# Substitutions in a nanobody against a DUF2188 protein

The target is a DUF2188 domain-containing protein from Verrucomicrobiota.

Target sequence: MTTLIEIRPHRGGWQCYEGKGVAPYFIEADAKGSAIDYATNRMKGRTGEIRVYDAAGAIERTIAFDGCR

Starting nanobody, numbered sequentially along the chain: QVQLVETGGGLVQAGGSLRLSCAASGRTISNYDMAWFRQAPGTEREFVALINIGGKTYYADSVKGRFVISRDNDKNMAYLQMNSLKSEDTAIYYCGAYPNYTDDDEDEDDEDAYWGQGTQVTVSS

Modelled complex:
């Protein structure tokens, strides 16, 4: 099973999206870093990826997970 | 299925404290990230705090330093300690449980997040 978490700019902050869950929203000096850290911890022991998007809607970064971490 | 019941809400003076409790039943919360959200009339539901299955915590900037989220997996409880309350904190507070299973646990059902009914917190100035 493959998990996808998308991290997108939202109203001056950063929001995590996962298709069937709570979507934490961060608004602070390091909101992007907080969103990535939250998502990374959710991917522990899972297979999938985190996609970080820029303001134009393009993928800025992809972080892959193989289920071992 | 998981059922969540929030308690501890009420009326409090600005500068005061409240502790909210979230009692879970149906399943142990050990495989769930536990979160608090709040909603004031005319606004979207706002993220407040989250504690993941490993105990790491995350807070909205507006509550950082004032609120403390915790969990007690043995009692199947999550808590929100709210200190230095402000009128802006007035809202209905909802407890949420968000499945966080590994590949090895592989959930038979594709679970959505669970929500409680909410508890009212009113901060008078």
């Amino acid at each position: 099973m493959t998990t996808l978490i998308e991290i997108r700019p939202h109203r001056g902050g950063w929001q995590c999206y996962e298709g069937k869950g709570v979507a934490p929203y961060f608004i602070e000096a390091d909101a992007k870093g907080s969103a990535i850290d939250y998502a990374t911890n959710r991917m522990k022991g899972r297979t999938g990826e985190i996609r970080v998007y820029d303001a134009a809607g393009a993928i800025e970064r992809t972080i892959a997970f193989d289920g071992c971490r | 299925q998981v059922q969540l019941v929030e308690t501890g809400g009420g009326l409090v003076q600005a500068g005061g404290s409240l502790r909210l409790s979230c009692a879970a039943s149906g399943r142990t919360i050990s495989n769930y990230d536990m979160a608090w959200f709040r909603q004031a009339p005319g606004t979207e539901r706002e993220f407040v705090a989250l504690i993941n299955i490993g105990g790491k915590t995350y807070y909205a900037d507006s509550v950082k330093g004032r609120f403390v989220i915790s969990r007690d997996n043995d009692k199947n409880m999550a808590y929100l300690q709210m200190n230095s309350l402000k009128s802006e904190d007035t809202a209905i507070y909802y407890c949420g449980a968000y499945p966080n299973y590994t590949d090895d646990d592989e959930d038979e059902d594709d679970e959505d997040a669970y929500w409680g009914q909410g508890t009212q917190v009113t901060v008078s100035s």

All structures and binding outcomes here are computational predictions, and none has been measured.

## Asn100Gly/Glu111Asp

Q: In the binder's CDR3 loop, Asn100 hydrogen-bonds to target Arg46, and Glu111 grazes target Lys20. What happens when both are shortened?

A: The predicted effect is negative, so the starting design remains the baseline. No reliable pose emerges, but glycine may cost the hydrogen bond and loosen the loop.

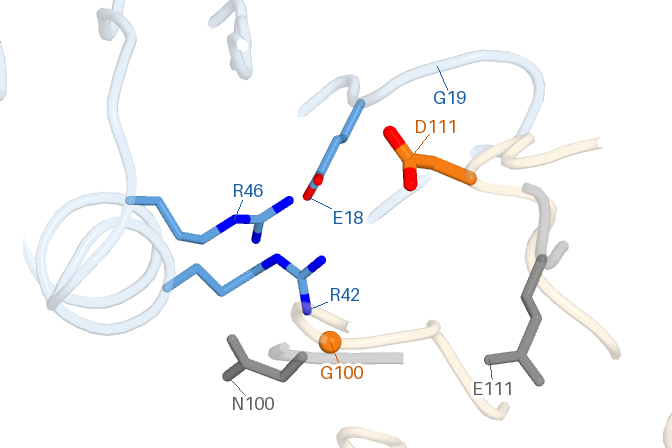
Asn100Gly/Glu111Asp, with old side chains gray, new ones orange, and target Glu18, Gly19, Arg42 and Arg46 blue. Here and below, any dashes link polar atoms that lie close in one sampled model; the text counts only contacts that most of the models share.

## Leu50Pro/Tyr58Asn/Asp110Glu

Q: In CDR2, Leu50 rests against target Tyr38, while Tyr58 lies against target Phe26, Asp37 and Tyr38 and hydrogen-bonds to Asp37 and Asn41. CDR3's Asp110 forms a salt bridge with target Lys20. How does replacing all three fare?

A: This variant has a negative predicted effect and is dropped. Its placement is uncertain. Proline may distort the binder's strand, and asparagine probably covers less of the target helix than a ring does.

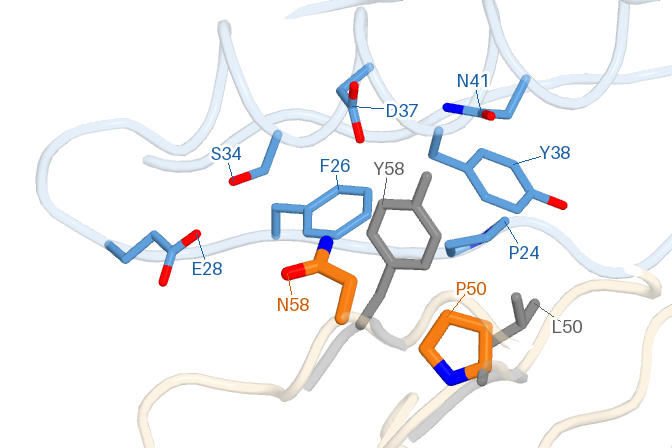
Tyr58Asn and Leu50Pro overlaid on the earlier pose, with target residues including Phe26, Asp37, Tyr38 and Asn41.

## Tyr58Trp/Asp103Asn/Glu111Asp

Q: CDR3's Asp103 hydrogen-bonds to target Gly45 and Thr47 and leans on Arg46. What if it loses its charge, while the binder's helix-facing Tyr58 grows and its peripheral Glu111 shortens?

A: The predicted effect is roughly neutral, and the baseline stays. With no dependable pose, it is unclear whether these conservative substitutions are each tolerated or offset one another.

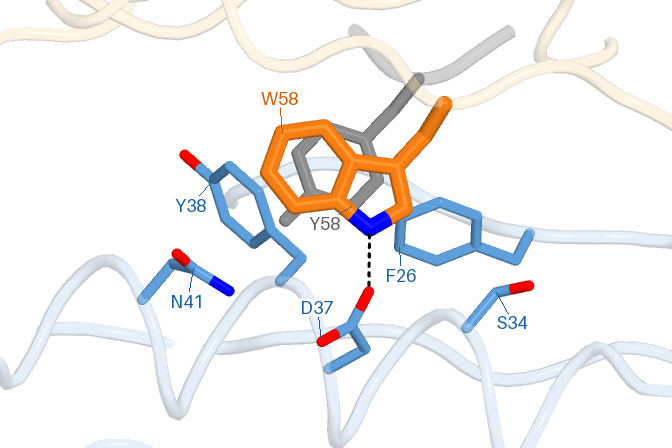
Tyr58Trp with target Phe26, Ser34, Asp37, Tyr38 and Asn41.

## Asp103Leu

Q: Can leucine alone stand in for binder Asp103 against the target loop from Gly45 to Thr47?

A: The effect is predicted to be negative, so aspartate stays. The new contacts are uncertain, but leucine's side chain cannot hydrogen-bond, which plausibly makes it a poor partner for target Thr47.

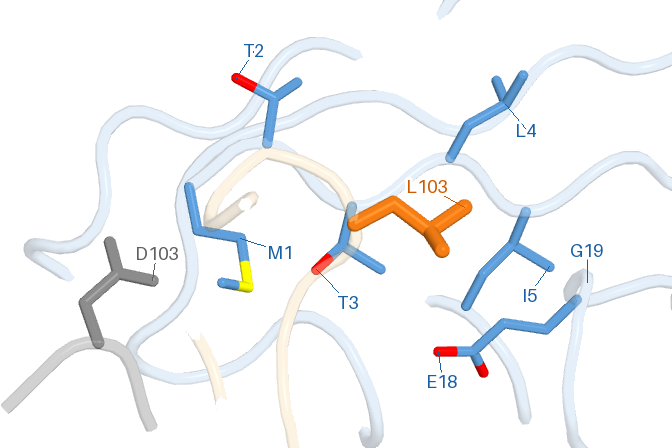
Asp103Leu overlaid on the earlier pose, with target Met1 through Ile5, Glu18 and Gly19.

## Ser30Arg/Tyr98Lys/Asp103Asn

Q: CDR1's Ser30 has no stable target contact. In CDR3, Tyr98 sits against target Val22, and Asp103 holds target Gly45 through Thr47. What comes of adding two basic residues and removing an acid?

A: The predicted effect is positive, and this variant becomes the baseline. Lys98 hydrogen-bonds to the backbone of target Glu18 and Lys20 and contacts Glu18 and Val22. Arg30 and Asn103 make no lasting contact. Binder Asn100 now meets target Arg42, while binder Ala113 loses its backbone bond to target Lys20.

Lysine's flexible reach toward backbone carbonyls may help, as may reducing the charge of a very acidic CDR3, but no single substitution can be credited.

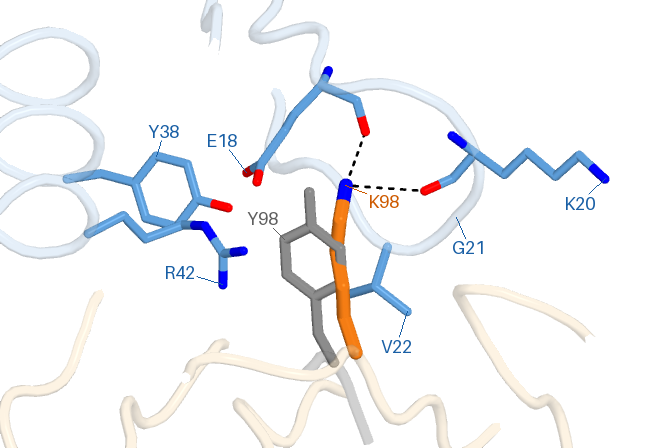
Tyr98Lys with target Glu18, Lys20, Gly21, Val22, Tyr38 and Arg42.

## Tyr32Phe

Q: CDR1's Tyr32 has no persistent contact with the target. Does removing its hydroxyl matter?

A: Yes, the predicted effect is strongly negative, and tyrosine is kept. No trustworthy pose results, and target contacts do not explain the loss. The hydroxyl may support the binder's own loop structure.

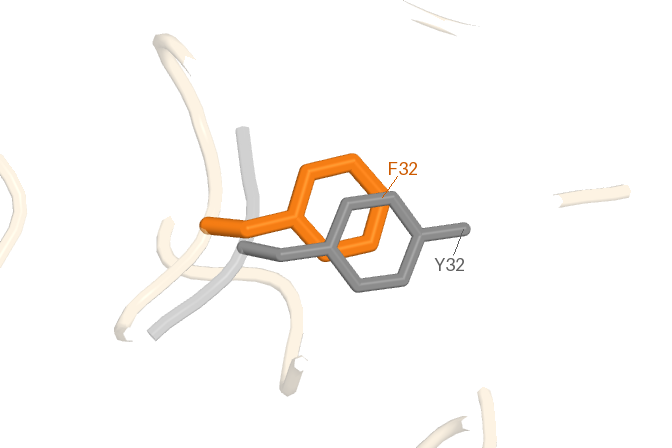
Tyr32Phe, with no target residue near enough to draw.

## Ala113Asp

Q: Near the end of CDR3, Ala113 touches target Gly21. What does a carboxylate do here?

A: Its predicted effect is positive, and Asp113 joins the baseline. It contacts target Gly21 and Val22 and hydrogen-bonds to the Val22 backbone, while binder Asn103 gains contact with target Gly45. A short hydrogen-bond acceptor probably suits this loop's accessible backbone amide.

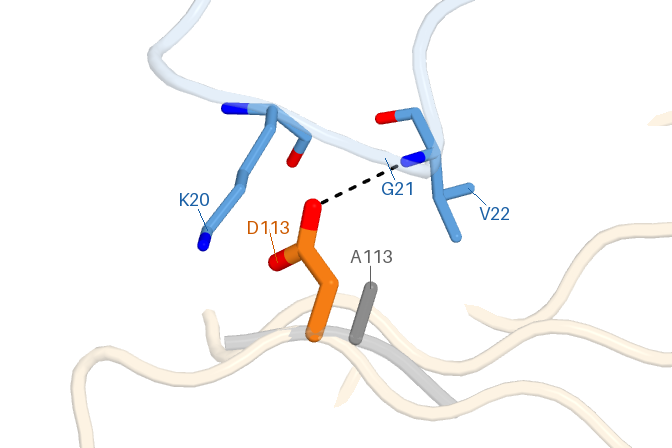
Ala113Asp with target Lys20, Gly21 and Val22.

## Ala97His

Q: At the base of CDR3, Ala97 only brushes target Val22. What follows from putting histidine there?

A: A large negative effect is predicted, so alanine stays. The complex cannot be modelled reliably; the ring may crowd the loop's base and displace its neighbours.

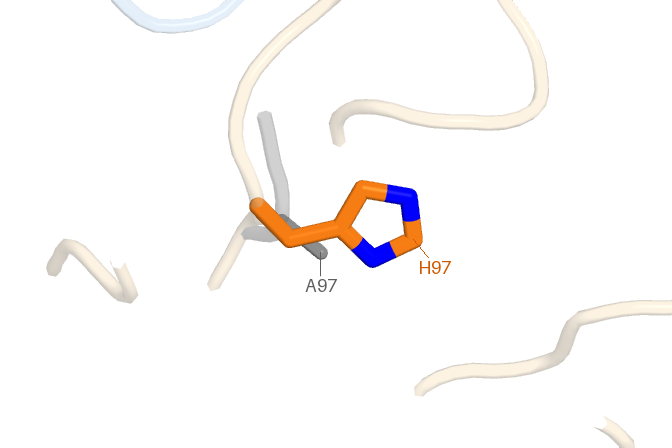
Ala97His, with no target residue within drawing range.

## Tyr58Trp/Glu111Asp

Q: Binder Tyr58 still contacts target Phe26 and Tyr38 and hydrogen-bonds to Asp37 and Asn41, while binder Glu111 now skims target Met1. How do tryptophan and aspartate fare on this baseline?

A: Together they have a positive predicted effect and are carried forward. Trp58 lies against target Phe26, Asp37, Tyr38 and Asn41, keeping the hydrogen bond to Asp37 but not to Asn41. Asp111 has no stable contact.

The broader ring may cover the helix better, although the two substitutions are not separated. They were neutral alongside Asp103Asn in the starting design, which suggests that their value depends on the surrounding sequence.

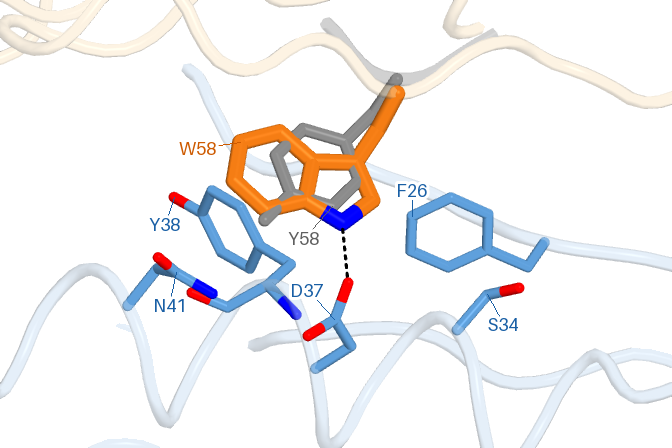
Tyr58Trp beside target Phe26, Ser34, Asp37, Tyr38 and Asn41.

## Glu106Pro/Glu108Pro

Q: Neither Glu106 nor Glu108, in CDR3's acidic stretch, holds onto the target. What if both become proline?

A: The predicted effect is negative, leaving the baseline unchanged. Pro106 only grazes target Met1, and Pro108 finds no regular partner. Proline may restrict backbone shapes that the loop needs.

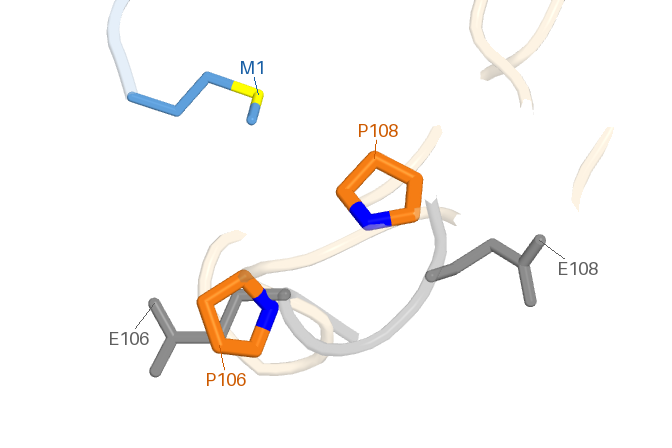
Glu106Pro/Glu108Pro with target Met1.

## Asp113Lys

Q: Binder Asp113 touches target Val22 and hydrogen-bonds to its backbone. What does reversing the charge do?

A: The reversal is negative in the prediction and is not kept. Lys113 makes no lasting contact, probably because its amine cannot accept that bond. Binder Ala97 and Lys98 gain backbone partners in target Val22 and Lys20 respectively, but binder Thr102 and Asn103 lose contacts with target Gly45 and Arg46.

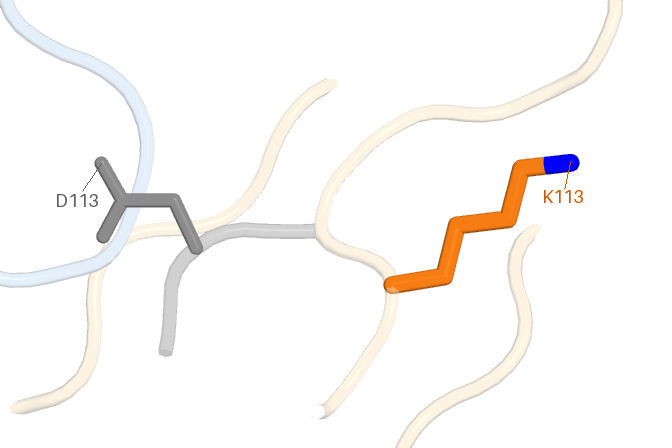
Asp113Lys, with the old binder overlaid on the new pose and no target residue close enough to show.

## Glu106Pro

Q: Binder Glu106 has no steady partner on the target. How does proline fare here alone?

A: The predicted effect is again negative, and glutamate remains. Pro106 also lacks stable contacts, so the interface offers no explanation; altered loop shape or charge could be responsible.

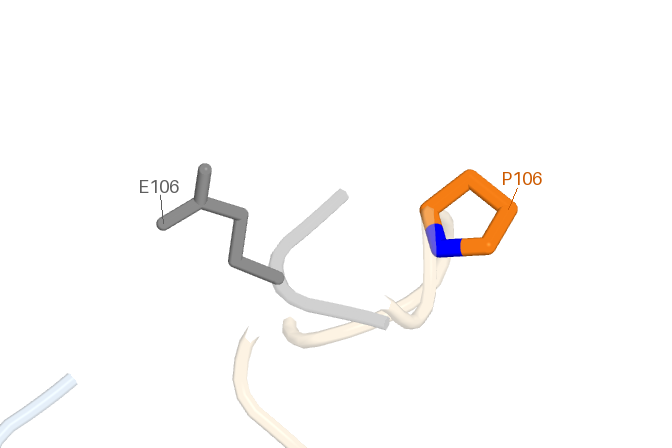
Glu106Pro, with the old binder overlaid on the new pose and no target residue in range.

## Lys56Arg/Lys98Gln/Asn103Gly

Q: CDR2's Lys56 forms a salt bridge with target Asp37. Binder Lys98 bonds to the backbone of target Glu18 and Val22, and binder Asn103 engages target Gly45 through Thr47. What happens when all three change?

A: The predicted effect is strongly negative, and the variant is discarded. Arg56 keeps the salt bridge, and Gln98 hydrogen-bonds to target Glu18 and Val22, but Gly103 disengages. Binder Tyr101, Thr102 and Trp58 lose contacts with target Arg46, Gly45 and Asp37 respectively.

Release of the target loop around Gly45 may outweigh new hydrogen bonds from binder Glu44 and Asn52 to target His10 and Asn41.

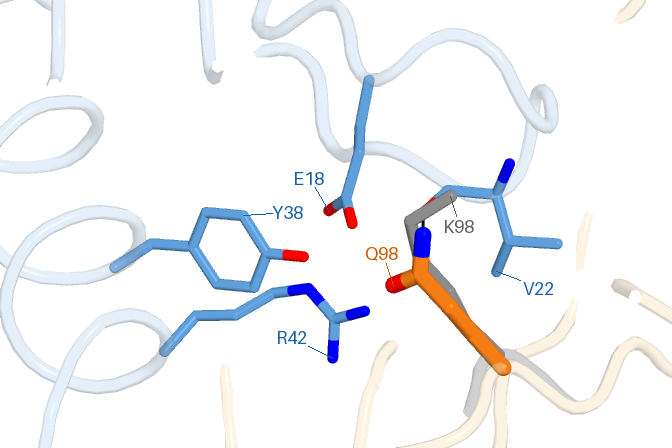
Lys98Gln with target Glu18, Val22, Tyr38 and Arg42.

## Tyr59Ile/Gly96His

Q: CDR2's Tyr59 lightly touches target Phe26, and CDR3's Gly96 just reaches target Val22. How do isoleucine and histidine compare?

A: Their predicted effect is strongly negative, so neither is adopted. No convincing pose is found. Both positions may chiefly support the binder's fold, with little room for a ring at 96.

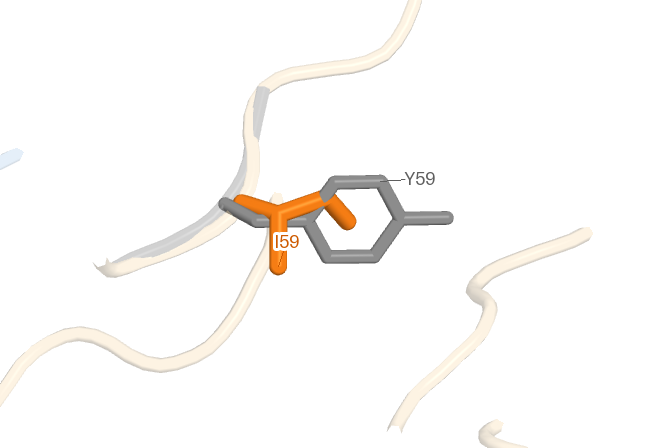
Tyr59Ile overlaid on the earlier pose, with no target residue near enough to draw.

## Ala97Met/Thr102Phe

Q: Binder Ala97 grazes target Val22, and binder Thr102 rests on target Gly45. What do larger hydrophobic side chains bring?

A: They bring a large negative predicted effect, and the baseline stands. The pose is unresolved. Methionine may crowd the loop's base, or phenylalanine may fit poorly against the target backbone.

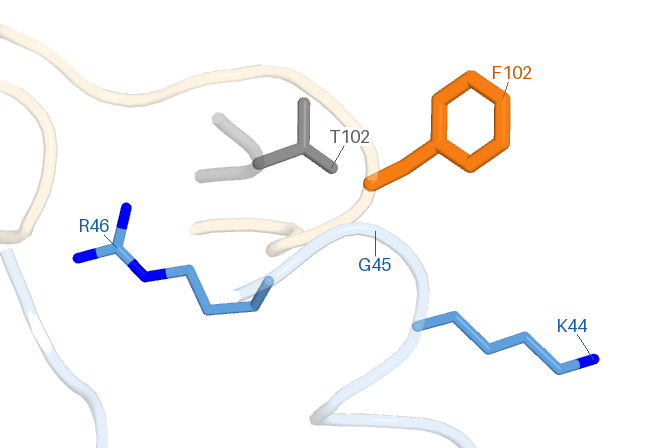
Thr102Phe with target Lys44, Gly45 and Arg46.

## Ala97Leu/Asp113Tyr

Q: Target Val22 is brushed by binder Ala97 and hydrogen-bonded by binder Asp113. What if leucine and tyrosine replace them?

A: The predicted effect is strongly negative, and both are rejected. Leu97 forms a backbone bond with target Val22, and binder Lys98 gains contacts with target Lys20 and Gly21, but Tyr113 has no stable partner. Binder residues 101 to 103 lose contacts with target Gly45 and Arg46, suggesting that CDR3 shifts.

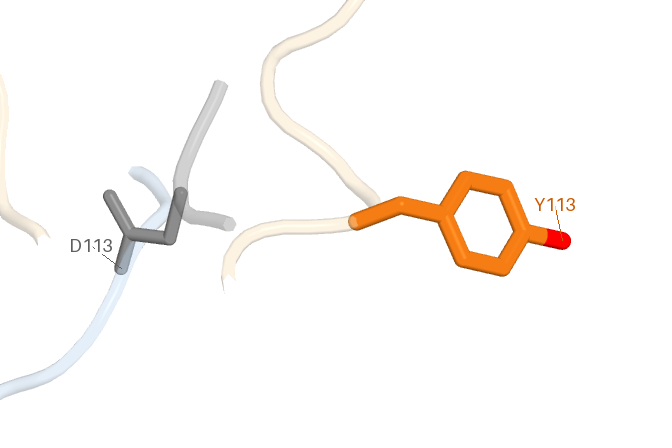
Asp113Tyr, with the old binder overlaid on the new pose and no target residue close enough to show.

## Ser30Arg/Tyr58Trp/Tyr98Lys/Asp103Asn/Glu111Asp/Ala113Asp

The best design overall carries these six substitutions. Their predicted effect relative to the start is strongly positive, and the interface is modelled with moderate confidence.

Final sequence: QVQLVETGGGLVQAGGSLRLSCAASGRTIRNYDMAWFRQAPGTEREFVALINIGGKTWYADSVKGRFVISRDNDKNMAYLQMNSLKSEDTAIYYCGAKPNYTNDDEDEDDDDDYWGQGTQVTVSS

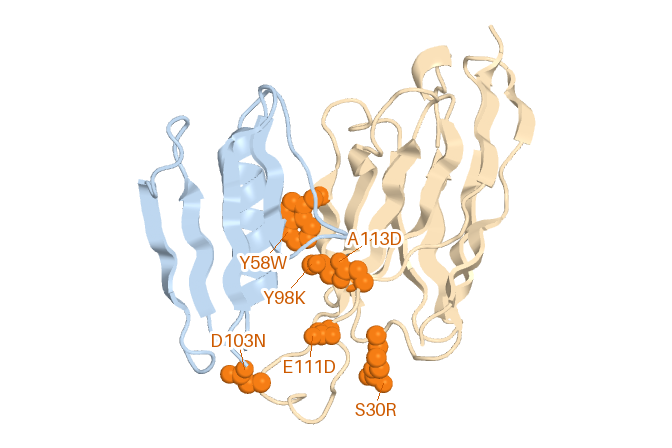
The final complex, with the target pale blue, the binder pale orange and the substituted side chains as orange spheres.

## What this target wants from a binder

Against the target helix, the predictions favor a broad aromatic at binder position 58, beside Leu50, with salt bridges from binder Lys56 and Asp33 to target Asp37 and Arg42. Around target Val22, they favor side chains that hydrogen-bond to backbone: aspartate at 113, supported by a single substitution, and lysine at 98, supported only in combination.

The binder's framework aromatics Phe37, Phe47 and Trp115, never varied, cover target Gly21 through Tyr25. Binder residues 101 to 103 hold target Gly45 through Thr47, apparently best with a small polar side chain at 103.

Within the binder, the predictions favor keeping Tyr32 and avoiding proline at 106, lysine at 113, and bulk at 97 and possibly 96. Even a residue with little target contact may be needed to hold the binding loops in shape.